Scientist: A loop tyrosine, just past the end of a strand, marks this site on the ribonuclease P protein component from Leptotrichiaceae.

The target is: METIKKSEVFSVIYNKGEKIHTKYTLIFKYIYTPTFGFVASKKIGNAVVRNRLKRIFREVVRLNMNKFSPYCAYVIVAKKTCSQDFETLKYEKIEKDILLGLKRHEKNFNKDNKNISKSHKK

The starting 86-residue minibinder is: SQTLINIKKIIGKFHSRFEAVSTPKQKIQPAKDAIKELKKYKKTEFGKLVDSLVKLTKKLIKELKAKDDKKIDKTVDEIVDTARNN

Predicted complex (target, then binder):
Amino acid sequence: METIKKSEVFSVIYNKGEKIHTKYTLIFKYIYTPTFGFVASKKIGNAVVRNRLKRIFREVVRLNMNKFSPYCAYVIVAKKTCSQDFETLKYEKIEKDILLGLKRHEKNFNKDNKNISKSHKK
Amino acid sequence: SQTLINIKKIIGKFHSRFEAVSTPKQKIQPAKDAIKELKKYKKTEFGKLVDSLVKLTKKLIKELKAKDDKKIDKTVDEIVDTARNN
Repeated sequence: METIKKSEVFSVIYNKGEKIHTKYTLIFKYIYTPTFGFVASKKIGNAVVRNRLKRIFREVVRLNMNKFSPYCAYVIVAKKTCSQDFETLKYEKIEKDILLGLKRHEKNFNKDNKNISKSHKK
Repeated sequence: SQTLINIKKIIGKFHSRFEAVSTPKQKIQPAKDAIKELKKYKKTEFGKLVDSLVKLTKKLIKELKAKDDKKIDKTVDEIVDTARNN
């Protein structure tokens, strides 16, 4: 799994990427080489909290790579709800949340782009 | 379809190479490479998409040579949006 290393790449994805809202994350998705960014701002918590969340997000991606587009970059940003629910928030809950968000987004995208002569996913 | 995935991979590679260099002159080669790769899929069910992407990317090359930064940014957005919306 390749990670995003340049601030310019983050800026492009943040400004022009598709936004996927989940309970615990805001996910930016953009056509690019497959790379990943994981973000938890200081408003989410201290370094221990932020590093744990970023580690969980990284593991969700690593274990579910086939659920992510092979032609997109993603940035996964922790929402304030992570801080609110932190004591009960475990890998499995975040994994389910992210995967459901991706599934809903793909479904809505296909619906919006569907026409009579075509059957398309993304 | 795998063909559509491959087309989107070409645009993703183009986009990352485009952003990895800083000058309009340096950005021409990624665009030229993308056109060459896209043409391989012209005689598929996505020929119309390929034609649109090639046309936009040729326009981008003209804008890069003219160093028209505003048009460059707009045309790159159109290329990516065209690939995304299919």

Colleague: That tyrosine is target Y32, which meets binder helix 1, while helix 4 reaches target K16 and E18. All structures and binding effects here are computed, not measured.

Scientist: Binder S16 rests against target Y32 and T33, A20 grazes target K6, and N85 brushes target F109 and N113. What does S16T+A20W+N85S do?

Colleague: Computed binding goes down sharply, leaving no reliable placement. Branched threonine or bulky tryptophan may crowd the interface, but their effects cannot be separated.

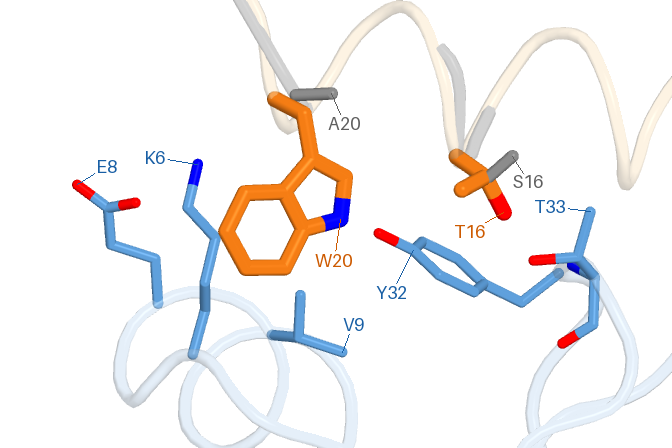
S16T and A20W near target K6, E8, V9, Y32 and T33, overlaid on the parent's pose, with old side chains gray, new ones orange and target residues blue. Here and below, any dashes link polar atoms that lie close in one sampled model; a bond that most other predictions lack is treated as absent in the text.

Scientist: What about K8L, where the lysine lies against target Y71?

Colleague: It is predicted to strengthen binding and becomes the parent. Leucine keeps that contact, perhaps offering the ring a nonpolar surface while supporting the helix.

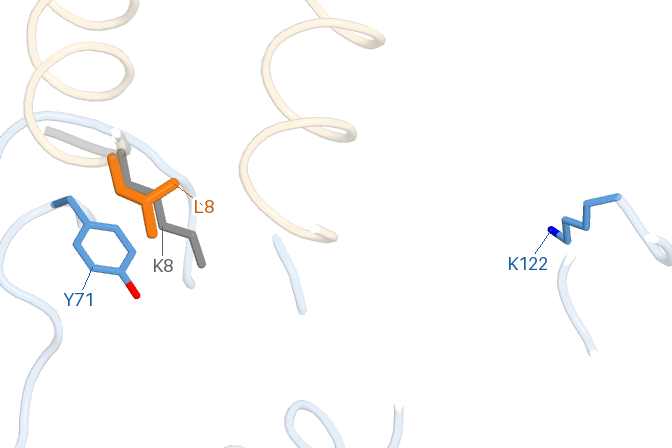
K8L with target Y71 and K122.

Scientist: Binder I5 only skims target P70 and Y71 in this parent. How does I5M fare?

Colleague: It ranks worse. Methionine makes fuller contact with both, so contacts alone don't explain the loss.

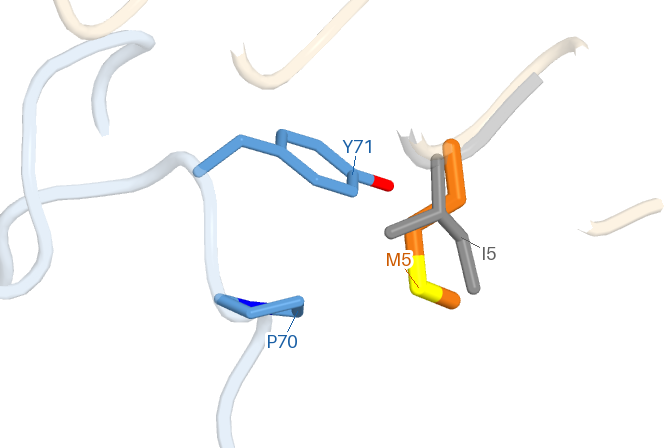
I5M with target P70 and Y71.

Scientist: And E19F, replacing a glutamate that leans on target Y32?

Colleague: That is predicted to weaken binding greatly. No dependable arrangement emerges, which suggests that a neighboring tyrosine is not enough to accommodate a new ring.

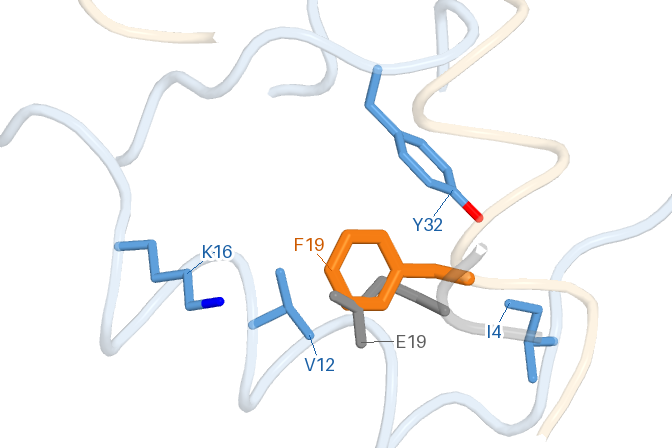
E19F with target I4, V12, K16 and Y32.

Scientist: What if that same glutamate beside target Y32 becomes tyrosine, E19Y?

Colleague: The variant ranks far worse, and its position is uncertain. With or without a hydroxyl, a ring alone seems to suit this parent poorly.

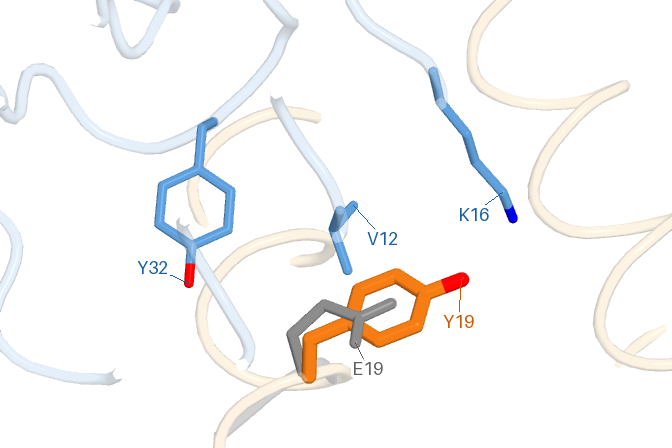
E19Y on the parent's pose, with target V12, K16 and Y32.

Scientist: Binder K9 touches target P70. What happens with K9M?

Colleague: Computed binding goes down steeply, with no trustworthy contacts to inspect. Methionine has similar reach but no charge, so lysine's charged tip may matter.

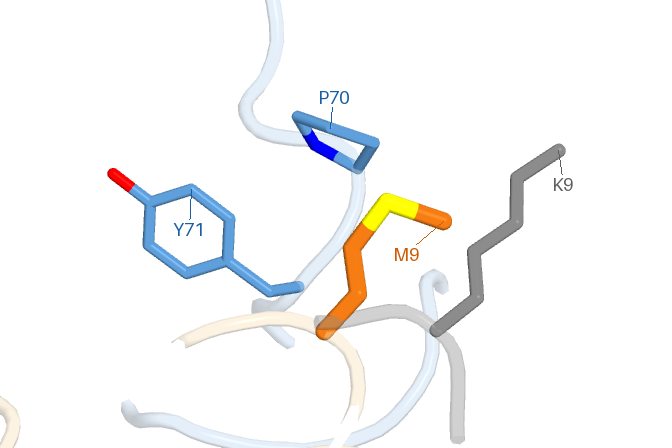
K9M with target P70 and Y71.

Scientist: How about R84H, where the arginine forms a salt bridge with target E18?

Colleague: It is predicted to bind much more weakly, and the complex is poorly defined. Histidine is shorter and mostly neutral, so it probably cannot maintain that bridge.

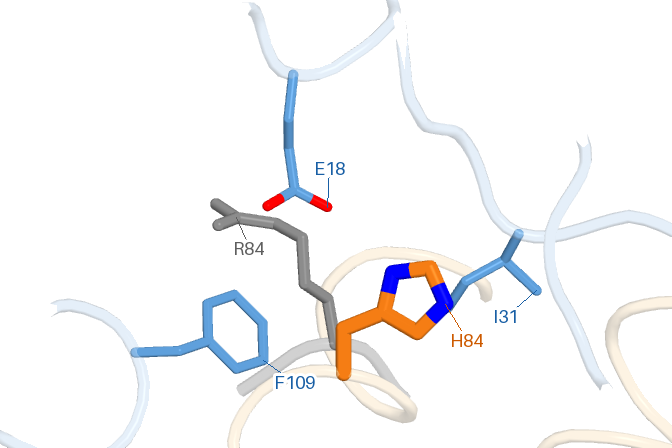
R84H on the parent's pose, with target E18, I31 and F109.

Scientist: Binder L8 sits against target Y71. What does L8V give?

Colleague: It ranks far worse and cannot be placed reliably. Valine branches next to the backbone, which may fit this helical position badly.

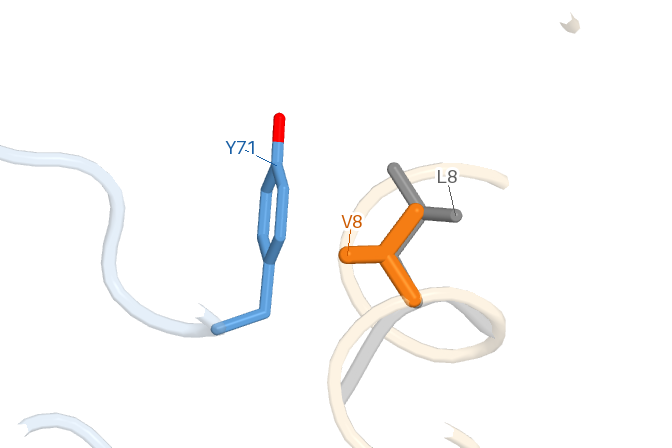
L8V on the parent's pose, with target Y71.

Scientist: Consider I5V+L8E+K13H. Binder I5 skims target P70 and Y71, L8 contacts that tyrosine, and K13 grazes target T33.

Colleague: Together they are predicted to weaken binding severely, with no clear docking. A negative charge against the ring could be costly, but no change is isolated.

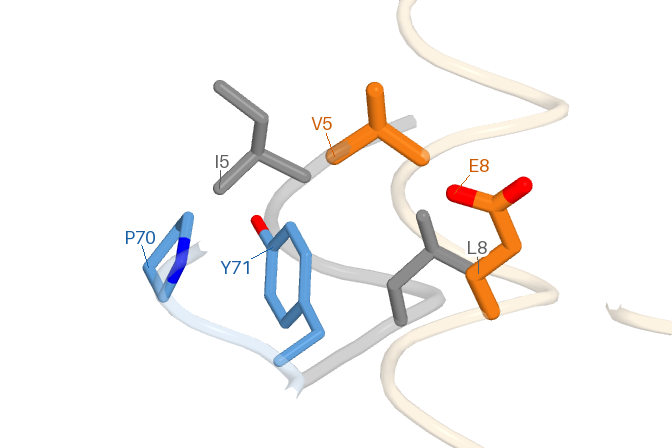
L8E and I5V with target P70 and Y71.

Scientist: And H15L+S16G+A20E? Binder H15 contacts target Y30 and Y32 and hydrogen-bonds to the target's I31 backbone. S16 touches target Y32 and bonds to target T33, while A20 has a backbone hydrogen bond to target K6.

Colleague: Computed binding goes down a long way, and the geometry is unresolved. Leucine and glycine cannot make side-chain hydrogen bonds, which plausibly contributes.

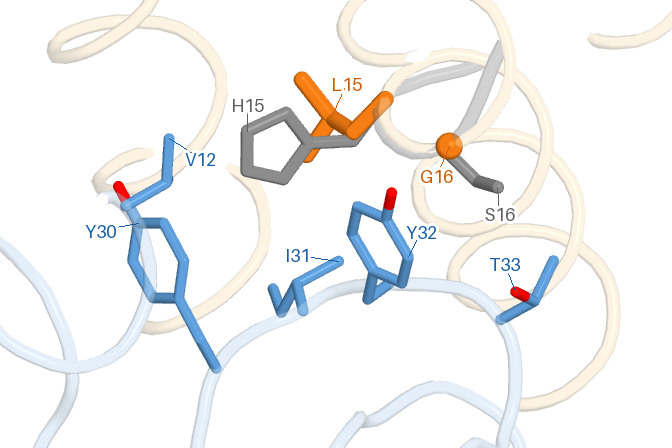
H15L and S16G on the parent's pose, with target V12, Y30, I31, Y32 and T33.

Scientist: What about E19F+A20G+D69K? Binder E19 leans on target Y32, A20 has its backbone bond to target K6, and D69 has no consistent partner on the target.

Colleague: This variant is predicted to bind more tightly, so all three join K8L in the parent. F19 lies against target E8, V9 and V12, and both F19 and G20 make backbone hydrogen bonds to target K6. K69 finds no lasting contact. Since E19F alone ranks far worse, at least one companion change matters. Glycine may let the backbone adjust so that the ring reaches the valines, though no variant isolates this.

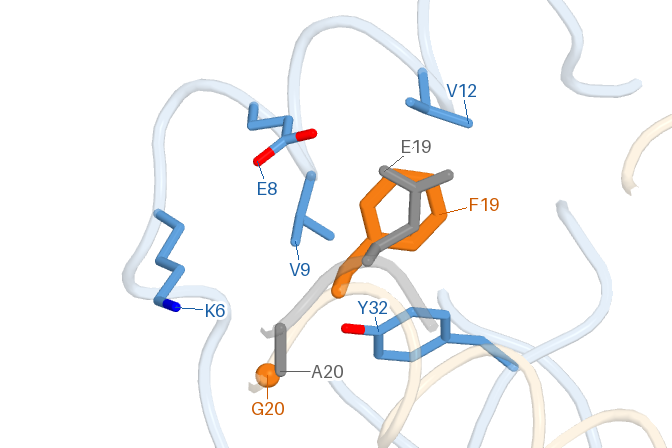
E19F and A20G with target K6, E8, V9, V12 and Y32.

Scientist: How does H15I+F19R+R84F compare? Binder H15 bonds to the target's I31 backbone, F19 covers target E8, V9 and V12, and R84 meets target E18.

Colleague: It ranks far worse, without a credible bound arrangement. It removes a hydrogen-bonding group, puts charge beside valines and takes a positive partner from a glutamate, any of which could hurt.

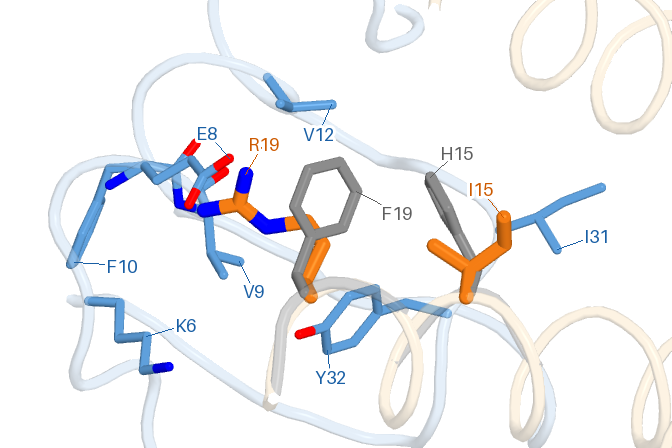
F19R and H15I on the parent's pose, with target K6, E8, V9, F10, V12, I31 and Y32.

Scientist: Binder I5 now rests on target Y71. What does I5M do in this parent?

Colleague: Computed binding goes down markedly, and the placement is doubtful. With methionine losing in both backgrounds, compact isoleucine seems to fit better than a longer, flexible chain.

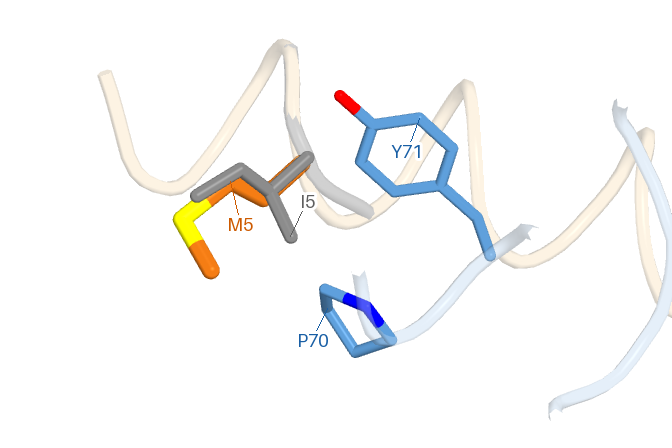
I5M on the parent's pose, with target P70 and Y71.

Scientist: And H15N? The histidine lies against target Y30 and Y32 and bonds to the backbone of target I31.

Colleague: It is predicted to strengthen binding greatly and is carried forward. Asparagine keeps those same interactions, while others shift. Binder F19 gains target K16 and Y30 and leaves target E8, and binder D73 gains a salt bridge to target K16. Binder D77 and V80 lose their packing against target K16 and I31, respectively. The smaller amide may preserve the hydrogen bond while letting the helices settle more favorably.

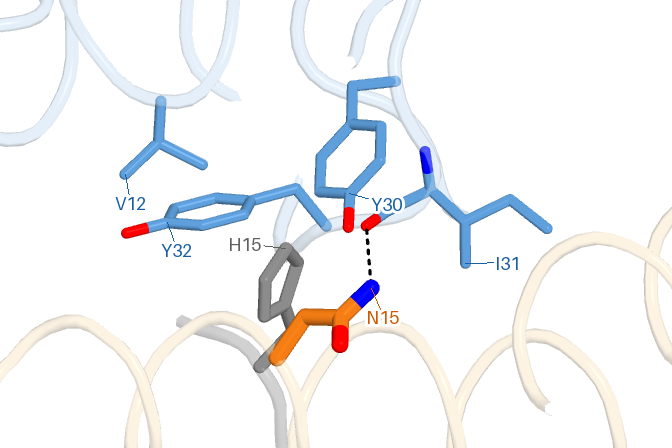
H15N with target V12, Y30, I31 and Y32.

Scientist: Binder G12 shares a backbone-to-backbone hydrogen bond with target T33. What follows from G12W?

Colleague: The variant is predicted to bind far more weakly, with no convincing fit. Backbones this close probably leave no room for tryptophan.

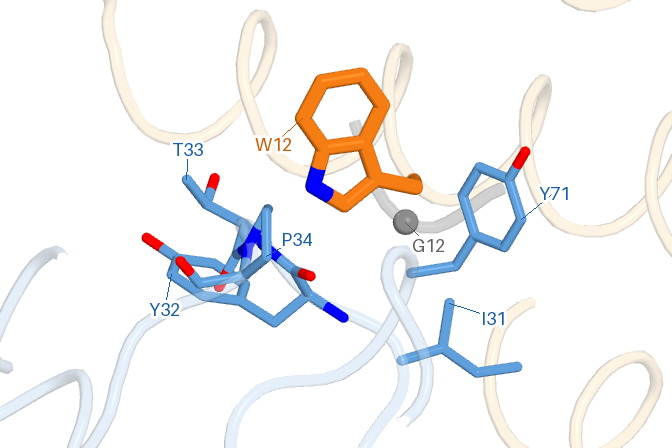
G12W with target I31, Y32, T33, P34 and Y71.

Scientist: What about L8K, returning the leucine on target Y71 to lysine?

Colleague: Computed binding is about unchanged, and the parent keeps leucine. Lysine touches the same ring, and binder K9 now does too. Leucine's earlier advantage apparently depends on the surrounding interface.

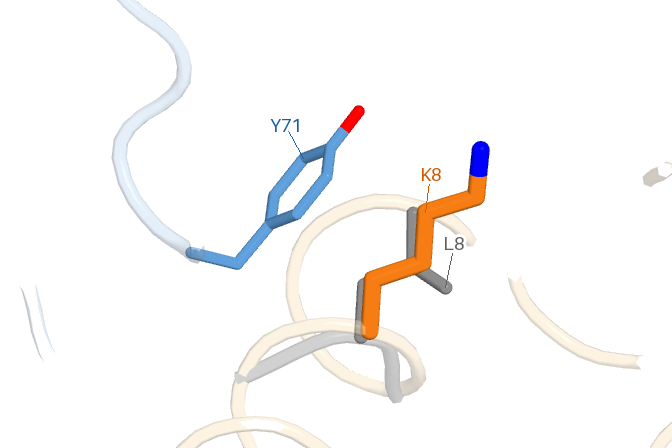
L8K with target Y71.

Scientist: Binder N15 touches target Y30 and Y32 and bonds to the target's I31 backbone. How does N15P fare?

Colleague: It ranks far worse. Proline still touches both tyrosines but loses the hydrogen bond. Binder S16 also loses its packing against target T33, and D73 its bridge to target K16. The missing bond and proline's tendency to distort helices are both plausible causes.

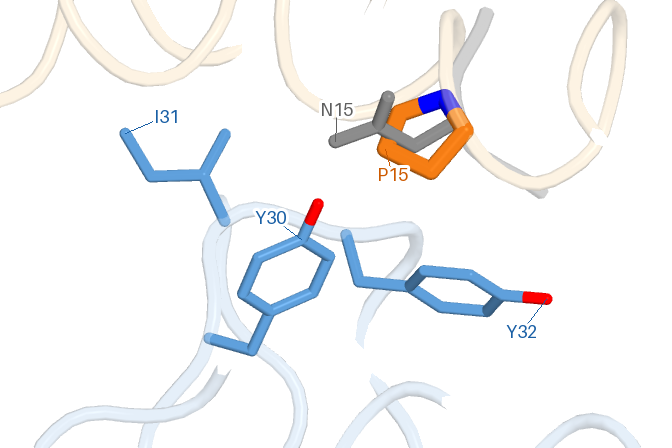
N15P with target Y30, I31 and Y32.

Scientist: And L8A, shortening the leucine against target Y71?

Colleague: It ranks about the same, so leucine stays. Even alanine reaches the ring, suggesting that bulk matters little here now. Alanine, lysine and leucine all favor helices more than valine does, although the valine result comes from an earlier parent.

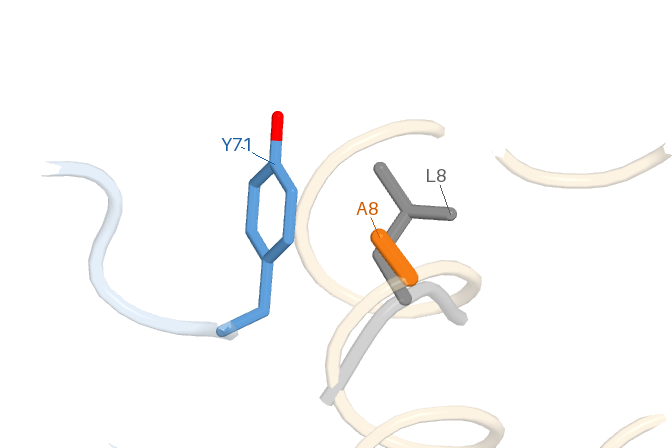
L8A with target Y71.

Scientist: What does I5W+D77W+N85Q do? Binder I5 contacts target Y71, D77 forms a salt bridge with target K16, and N85 brushes target F109 and N113.

Colleague: It is predicted to weaken binding substantially. W5 lies against target P70 and Y71, but W77 only grazes target K16, and Q85 only skims target N113. Binder D73 also loses its bridge, and F19 leaves target K16 and Y30. Disruption around that lysine is a likely cause, though no single change can be blamed.

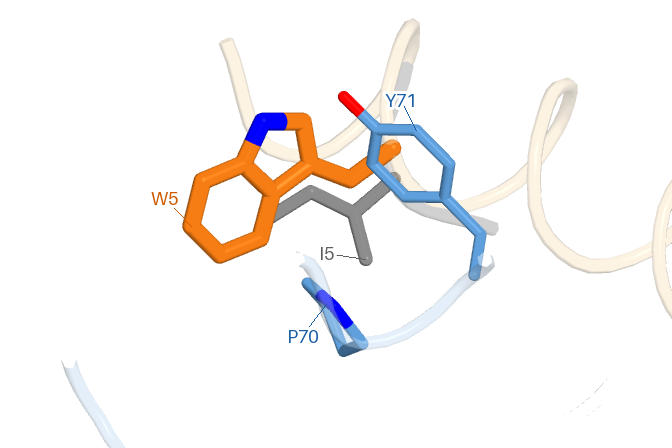
I5W with target P70 and Y71.

Scientist: Which design ranks best overall?

Colleague: The one carrying K8L+H15N+E19F+A20G+D69K, which has a confidently modelled interface and is predicted to bind far more tightly than the start.

Its sequence is: SQTLINILKIIGKFNSRFFGVSTPKQKIQPAKDAIKELKKYKKTEFGKLVDSLVKLTKKLIKELKAKDKKKIDKTVDEIVDTARNN

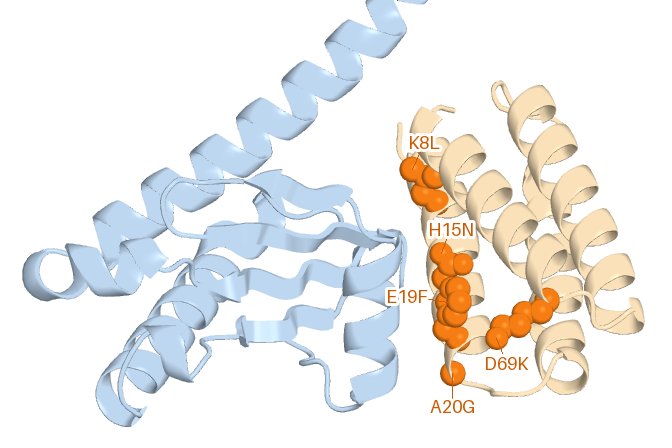
The final complex, with the target pale blue, the binder pale orange and side chains that differ from the start as orange spheres.

Scientist: What does this target want from a binder?

Colleague: The predictions favor a helix held close to target Y30 through T33 by hydrogen bonds from small residues: binder G12, N15 and S16. Of these, asparagine has the clearest support from a single change. Nonpolar contacts flank them, with binder I5 on target Y71, I11 on target I31, and F19 on target V12, K16 and Y30. That phenylalanine is favored only in designs that also carry G20 and K69.

They also favor complementary charges on helix 4, with D73 and D77 facing target K16 and R84 facing target E18, as well as keeping binder K9 by target P70. Binder position 8 accepts leucine, lysine or alanine in the final background. The predictions argue against valine at 8, methionine at 5 or 9, bulk at 12, proline at 15, and trading salt bridges for rings.